Designing a helical minibinder against a G39P domain protein

The starting design is an 84-residue helical minibinder set against a Bacillaceae protein that contains the N-terminal domain of the replicative helicase inhibitor G39P. Every structure and binding effect described here is inferred by computation, and none has been observed experimentally.

The target sequence is MTLEQVEQILNTINAAYARFEVTDERMVLWTELLQDMDYEKVNYRLKQHIKNNKFPPSIAEISVYEAPKNEHLEKVKQWEREGAERIEREKNRPKPPNPFA

The starting binder sequence is SLEAVEEIVERLDWSKVTVRELLRLVLDTVWEAAEEGLFERGIRTVREIARRARRGTRDPHMKRFVKFMERAAIRVLRKLAANQ

Predicted structure:
């Protein structure tokens, strides 16, 4: 799907769920994850989720997986995890970084 | 290495860069800078990537995405630097 279509998916979730924010980090992460998926299929699943669920979907709940494994996705997940673990390992942490929630 | 990323930035055809290529460069920049402890240099590299990507496209959706990506990446680097 296109960048415009990813923006539309996120805006739909934001409109349906008061506690869902479209942050910079969320835009980047969801673009990485959704760009290879079919917009119409993802949007259909999103609308079914909104009709049946009180909480915003995870990406997995609206994903359409026919694409091969994405190495960038694994790096994004790894970067987030290692940043938090590295900080905790070095010293007492004041606040964990969560750039892509 | 961050040096290797900087070499790619200098040689890339920015008029043909894709979202996927852009994300790879930025993620590699953040990762390499954090691993090497070169946070200020990593921030400068992210800003240069964003500048070149904005100048290389006429697509307003790409321009907005570049802004989101630049802000997110710099915020990550600053958080990691603050916790060194």
């Amino acid at each position: 799907m296109t960048l415009e279509q990813v923006e539309q998916i996120l805006n739909t979730i934001n409109a349906a769920y008061a506690r869902f924010e479209v942050t910079d980090e969320r835009m980047v992460l969801w673009t990485e994850l959704l760009q290879d998926m079919d917009y119409e299929k993802v949007n259909y699943r999103l609308k079914q989720h909104i009709k049946n669920n009180k909480f915003p979907p995870s990406i997995a709940e609206i994903s359409v997986y026919e694409a091969p494994k994405n190495e960038h996705l694994e790096k994004v997940k790894q970067w987030e995890r290692e940043g938090a673990e590295r900080i905790e390992r070095e010293k007492n942490r004041p606040k964990p970084p969560n750039p892509f929630a | 290495s961050l040096e290797a990323v900087e070499e790619i930035v200098e040689r890339l055809d920015w008029s043909k860069v894709t979202v996927r290529e852009l994300l790879r460069l930025v993620l590699d920049t953040v990762w390499e800078a954090a691993e090497e402890g070169l946070f200020e240099r990593g921030i400068r590299t992210v800003r240069e990537i964003a500048r070149r990507a904005r100048r290389g496209t006429r697509d307003p959706h790409m321009k907005r995405f570049v802004k989101f990506m630049e802000r997110a990446a710099i915020r990550v680097l600053r958080k990691l630097a603050a916790n060194q």

On the binder's second helix, Val19 and Leu23 rest against target Leu3 and Glu32, and Arg20 forms a salt bridge with target Asp36. On its fourth helix, His61, Met62 and Phe65 gather around target Leu3, Phe68 lies on target Asp24 and Met27, and Ala72 and Val76 reach the loop holding target Pro99 and Phe100. Binder Arg64, Arg71 and Arg75 pair with acidic target side chains. Substitutions are always in the binder, and each variant is built from and compared with the best design so far.

The first variant has tyrosine in place of Arg64, which pairs with target Glu7, and methionine in place of Ala72, which sits against target Asp24, Glu25 and Phe100. It underperforms badly in silico, and no reliable pose emerges. A lost charge pair, crowding at position 72, or both could be responsible.

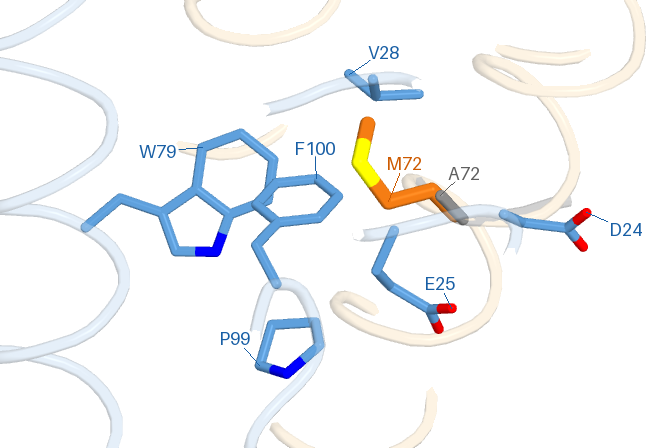
Methionine in place of Ala72, overlaid on the earlier pose near target Asp24, Glu25 and Phe100, with the old side chain gray, the new one orange and target residues blue. These views use one predicted model apiece and draw its polar contacts as dashes; some don't hold up in repeat predictions, and the text doesn't count them.

Next comes asparagine in place of Arg71, which both leans on target Asp24 and forms a salt bridge with it. The predicted effect is neutral, so arginine stays. Asn71 still touches Asp24, and in a shifted pose binder Trp31 meets target Pro97. The salt bridge seems dispensable here, perhaps because the new contact compensates.

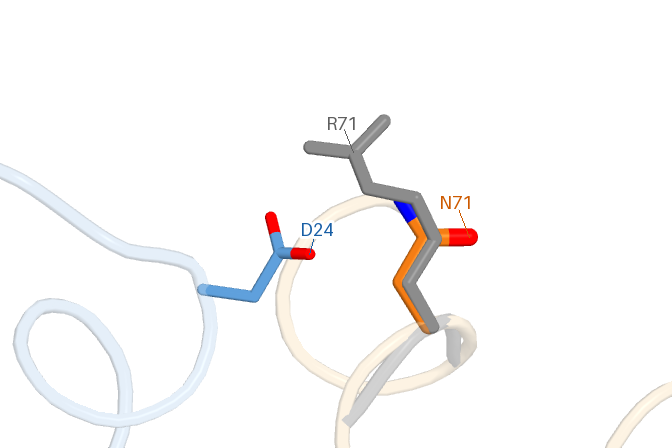
Asparagine in place of Arg71 beside target Asp24, with the old binder overlaid on the new pose.

Binder Leu23 lies against target Glu32, and this variant puts arginine there. The predicted effect is strongly negative, and the binder has no dependable placement. A nearby glutamate might seem to invite arginine, but the site probably needs leucine's compact, nonpolar shape.

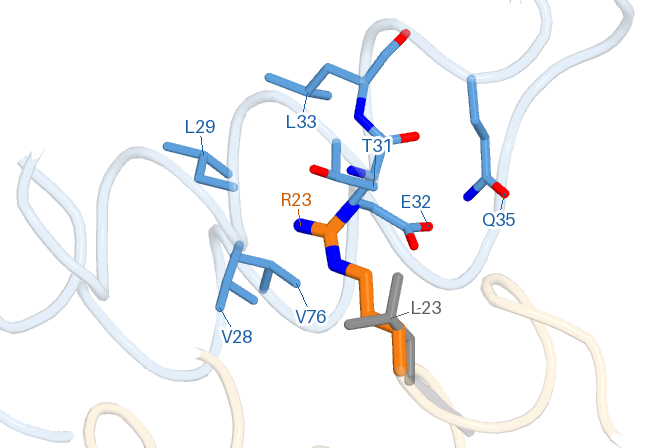
Arginine in place of Leu23, overlaid on the earlier pose near target Val28, Thr31 and Glu32.

Leucine in place of Arg64, the partner of target Glu7, comes with phenylalanine in place of Gln84, a loop residue without lasting target contact. The variant underperforms in silico, and its pose is uncertain. Leucine cannot form a salt bridge, a plausible cause, though Phe84 may contribute.

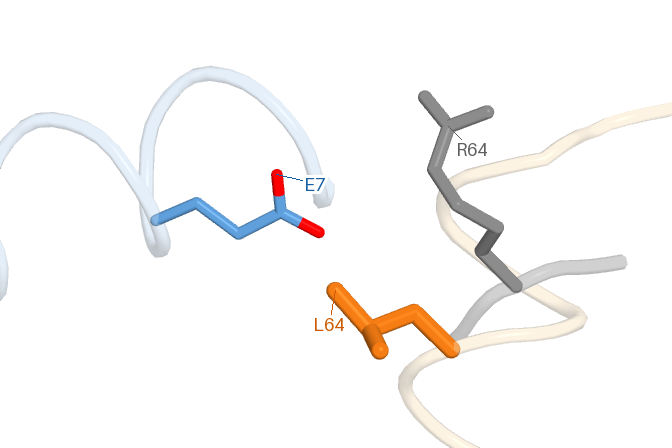
Leucine in place of Arg64, with target Glu7.

Another variant puts glutamine in place of Arg64, again opposite target Glu7, and glutamate in place of Arg24, which has no stable target partner. The predicted effect is negative, with no trustworthy pose. Both substitutions make the binder more negative, which may suit this acidic surface poorly.

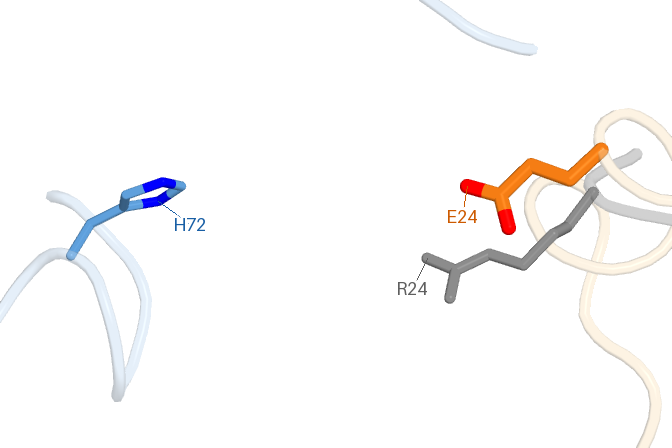
Glutamate in place of Arg24, with target His72.

Tryptophan goes in place of Phe68, which covers target Asp24 and Met27, and tyrosine in place of Arg75, which pairs with target Asp24 and Glu25. In silico this underperforms by a wide margin, and the complex cannot be placed with confidence. The larger ring may not fit, and tyrosine supplies no charge for the acids.

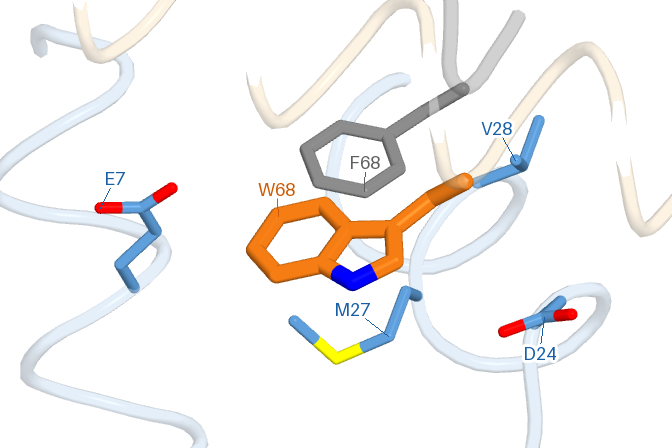
Tryptophan in place of Phe68, near target Asp24, Met27 and Val28.

The next variant has asparagine in place of Leu27, which makes no consistent target contact, and leucine in place of Met69, which grazes target Val28. It greatly outperforms the starting design in silico and becomes the best design so far. Asn27 meets target Pro99, and Leu69 nestles against target Val28 and Phe100. The pose shifts, and binder Trp31 lies on target Pro97 and hydrogen bonds to its backbone. A closer fit to this proline-rich loop likely helps, though neither substitution can be credited alone.

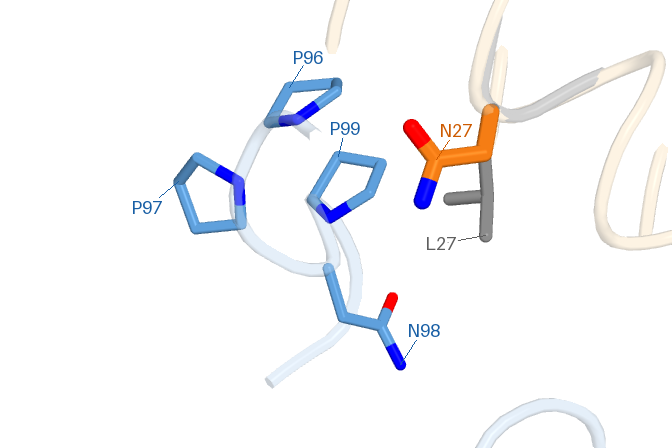
Asparagine in place of Leu27 beside target Pro96 to Pro99, with the old binder overlaid on the new pose.

Arginine in place of Glu21, which has no regular target contact, accompanies aspartate in place of Ala72, which adjoins target Asp24, Glu25 and Phe100. The predicted effect is large and negative, leaving no credible pose. Aspartate would bring both bulk and like charge next to the target's acids, making it the likelier culprit.

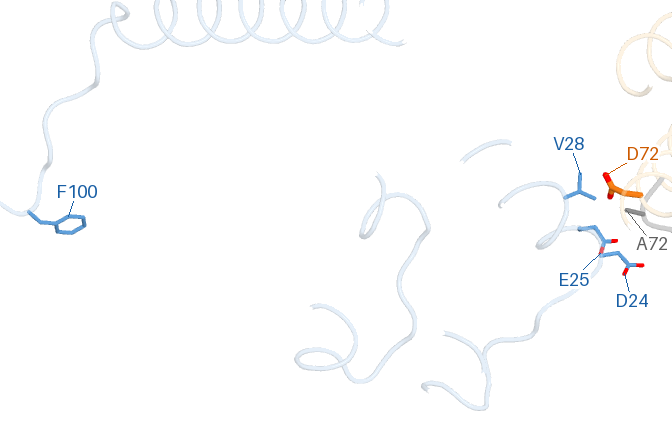
Aspartate in place of Ala72, near target Asp24, Glu25 and Phe100.

Now threonine goes in place of Val19, which touches target Leu3, and phenylalanine in place of Arg24, which in this pose lies near the like charge of target Lys95. The variant underperforms in silico. Phe24 reaches target Trp79 and binder Glu32 pairs with target Arg93, but Thr19 only brushes target Leu3, Thr31 and Gln35. Looser nonpolar contact at Leu3 may outweigh the additions.

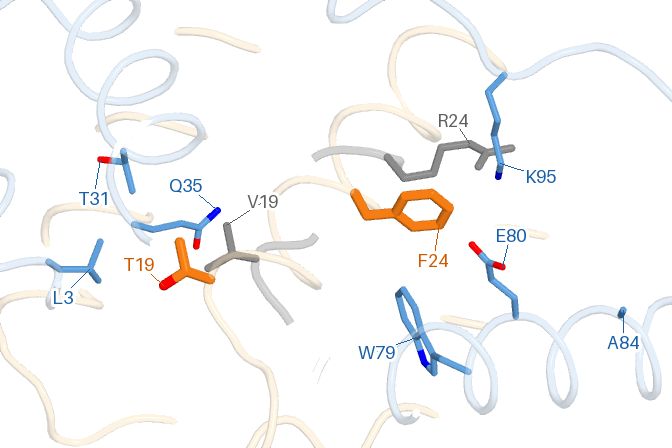
Phenylalanine in place of Arg24 and threonine in place of Val19, with target Leu3, Trp79 and Lys95.

Tryptophan in place of Glu21, which lacks a target partner, is combined with aspartate in place of Asn27, which rests on target Pro99. The result underperforms severely in silico, without a reliable pose. Charge against the proline may be costly, or the tryptophan may be too bulky.

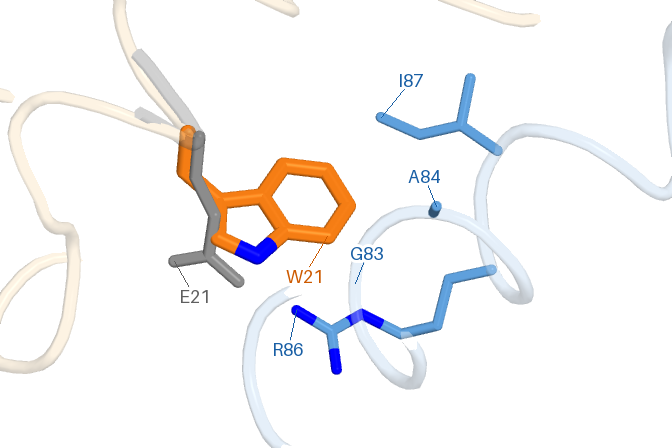
Tryptophan in place of Glu21, overlaid on the earlier pose near target Ala84, Arg86 and Ile87.

Binder Val76 now presses on target Pro99 and Phe100, and the next variant has alanine in its place. The predicted effect is positive, making this the best design so far. Ala76 only skims Pro99, so added contact is not the explanation. Alanine may give the loop room to settle, and it also favors a helix more than valine does.

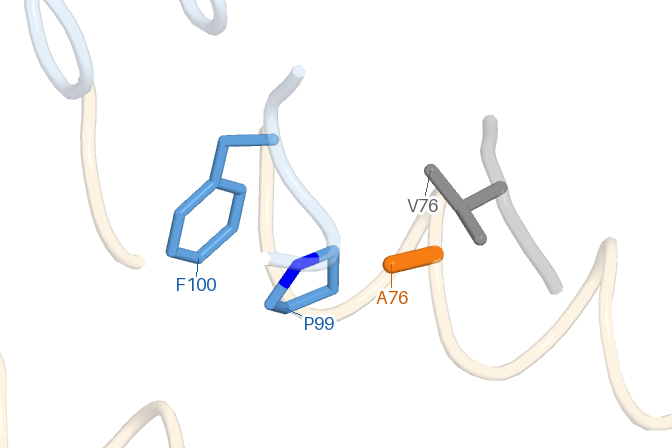
Alanine in place of Val76, with target Pro99 and Phe100.

Methionine in place of Glu21, still without steady contact, joins histidine in place of Arg75, the partner of target Asp24 and Glu25. This variant underperforms in silico. Met21 finds no partner, His75 makes only a hydrogen bond to Glu25, and the pose shifts, with binder Ala73 leaving target Phe100. Shorter and mostly uncharged, histidine is probably a poor stand-in for arginine here.

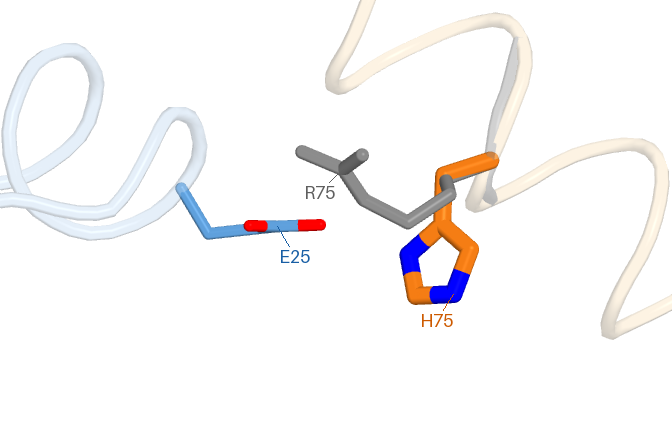
Histidine in place of Arg75 beside target Glu25, with the old binder overlaid on the new pose.

On the first helix, phenylalanine goes in place of Ala4 and alanine in place of Val5, neither of which holds a target contact. The prediction is essentially unchanged, and the pair is not kept. The new side chains also stay clear of the target, which likely explains the indifference.

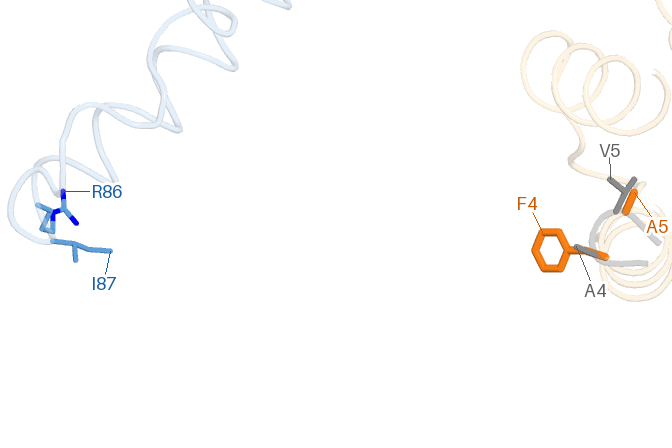
Phenylalanine in place of Ala4 and alanine in place of Val5, with target Arg86 and Ile87.

Binder Trp31 lies along target Pro96, Pro97 and Pro99 and hydrogen bonds to the Pro97 backbone, while binder Phe65 touches target Leu3, Val28 and Thr31. With glutamate in place of Trp31 and leucine in place of Phe65, the predicted effect is sharply negative. Glu31 pairs with target Lys75, and Leu65 no longer reaches Val28. As the pose shifts, binder Val30 loses target Pro99, and binder Leu69 and Ala72 lose target Phe100. The smaller side chain at 65 may seat the helix poorly, but the substitutions cannot be separated.

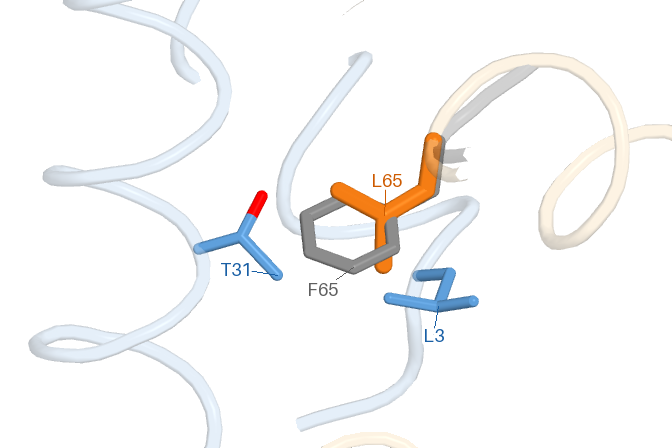
Leucine in place of Phe65 near target Leu3 and Thr31, with the old binder overlaid on the new pose.

Phenylalanine in place of Leu69, which fits against target Val28 and Phe100, is tested alone. It underperforms heavily in silico. Despite its size, Phe69 makes only glancing contact with those residues, suggesting that a flat, rigid ring is the wrong shape for the space.

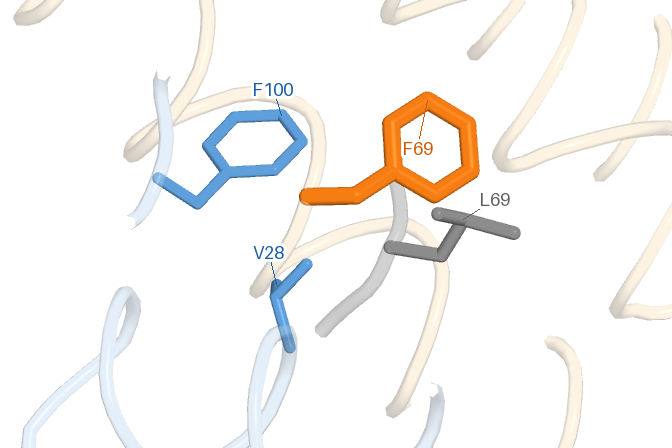
Phenylalanine in place of Leu69, with target Val28 and Phe100.

Glutamate goes in place of Ala4, which has no sustained target contact. The predicted effect is negative. Glu4 makes no contact either, although binder Ala73 slips away from target Phe100. The contacts leave the cause unclear.

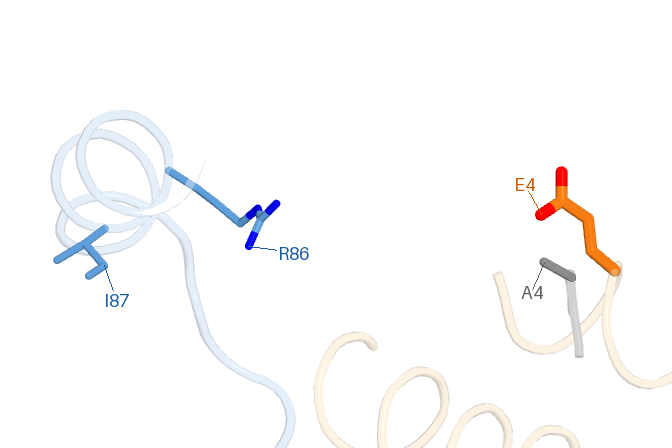
Glutamate in place of Ala4, with target Arg86 and Ile87.

Isoleucine in place of Ala4 is paired with aspartate in place of Glu21, both at positions lacking a target partner. The variant performs about equally in silico and is set aside. Neither new residue engages the target, and the charge is unchanged, which may be why little happens.

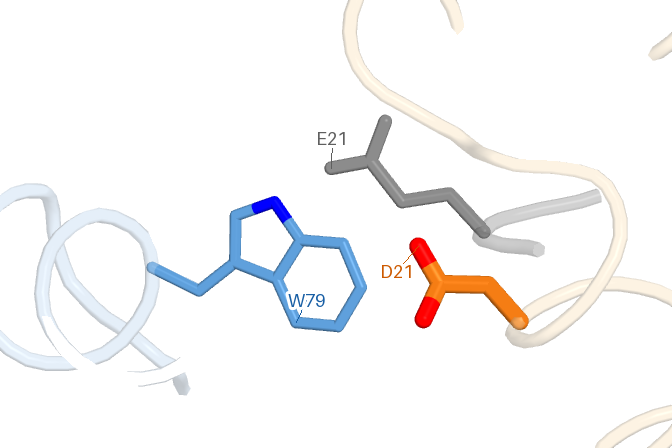
Aspartate in place of Glu21, with target Trp79.

Next, glutamine goes in place of Asn27, the neighbor of target Pro99. The predicted effect is negligible, so asparagine remains. Gln27 touches target Pro99 and Phe100 and hydrogen bonds to target Glu32. Either neutral amide appears to fit, and extra contacts bring no evident advantage.

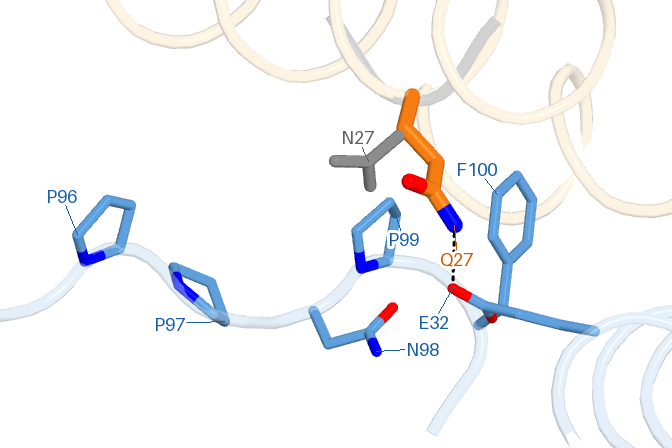
Glutamine in place of Asn27, near target Glu32, Pro99 and Phe100.

Glutamate in place of Trp31, which lines target Pro96, Pro97 and Pro99, is now combined with arginine in place of Phe68, which lies on target Asp24 and Met27. This variant outperforms the best design so far in silico, and both substitutions are kept. The pose shifts and Glu31 has no lasting contact, while Arg68 preserves the contacts with Asp24 and Met27 and adds a salt bridge to Asp24. Arginine's long stem and charged tip plausibly suit this mixed patch, though its effect is not isolated. Trp31 is evidently not essential in this setting.

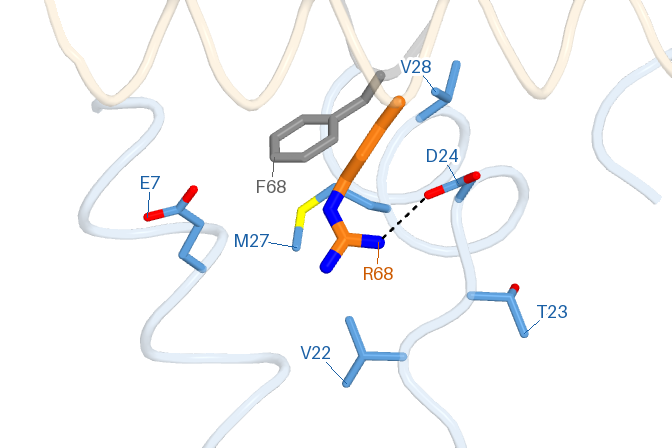
Arginine in place of Phe68, near target Glu7, Asp24 and Met27.

That variant is the best overall, carrying Asn27, Glu31, Arg68, Leu69 and Ala76. It far outperforms the starting design in silico, and its interface is predicted with confidence.

The final binder sequence is SLEAVEEIVERLDWSKVTVRELLRLVNDTVEEAAEEGLFERGIRTVREIARRARRGTRDPHMKRFVKRLERAAIRALRKLAANQ

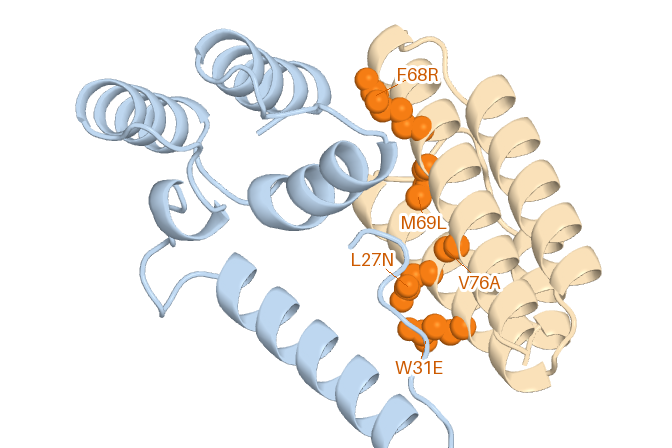
The whole final complex, with the target pale blue, the binder pale orange and the side chains that differ from the start as orange spheres.

The predictions favor a binder with a well-fitted nonpolar center bordered by positive charge. Binder Val19, Met62 and Phe65 cover target Leu3, Leu23 rests on target Glu32, and Leu69 fits target Val28 and Phe100. Small side chains are favored at binder positions 72 and 76, beside the target's Pro99 and Phe100 loop, and either asparagine or glutamine serves at 27. Arginines at binder positions 20, 64, 68 and 75 meet target Asp36, Glu7, Asp24 and Glu25, while the charge at 71 appears less important, at least in the starting design.

The clearest things to avoid are arginine at binder position 23, phenylalanine at 69 and glutamate at 4. On the weaker evidence of paired substitutions, the predictions also disfavor removing Arg64 or Arg75, shrinking Phe65, making position 19 polar, enlarging Ala72, and placing aspartate at 27 or 72.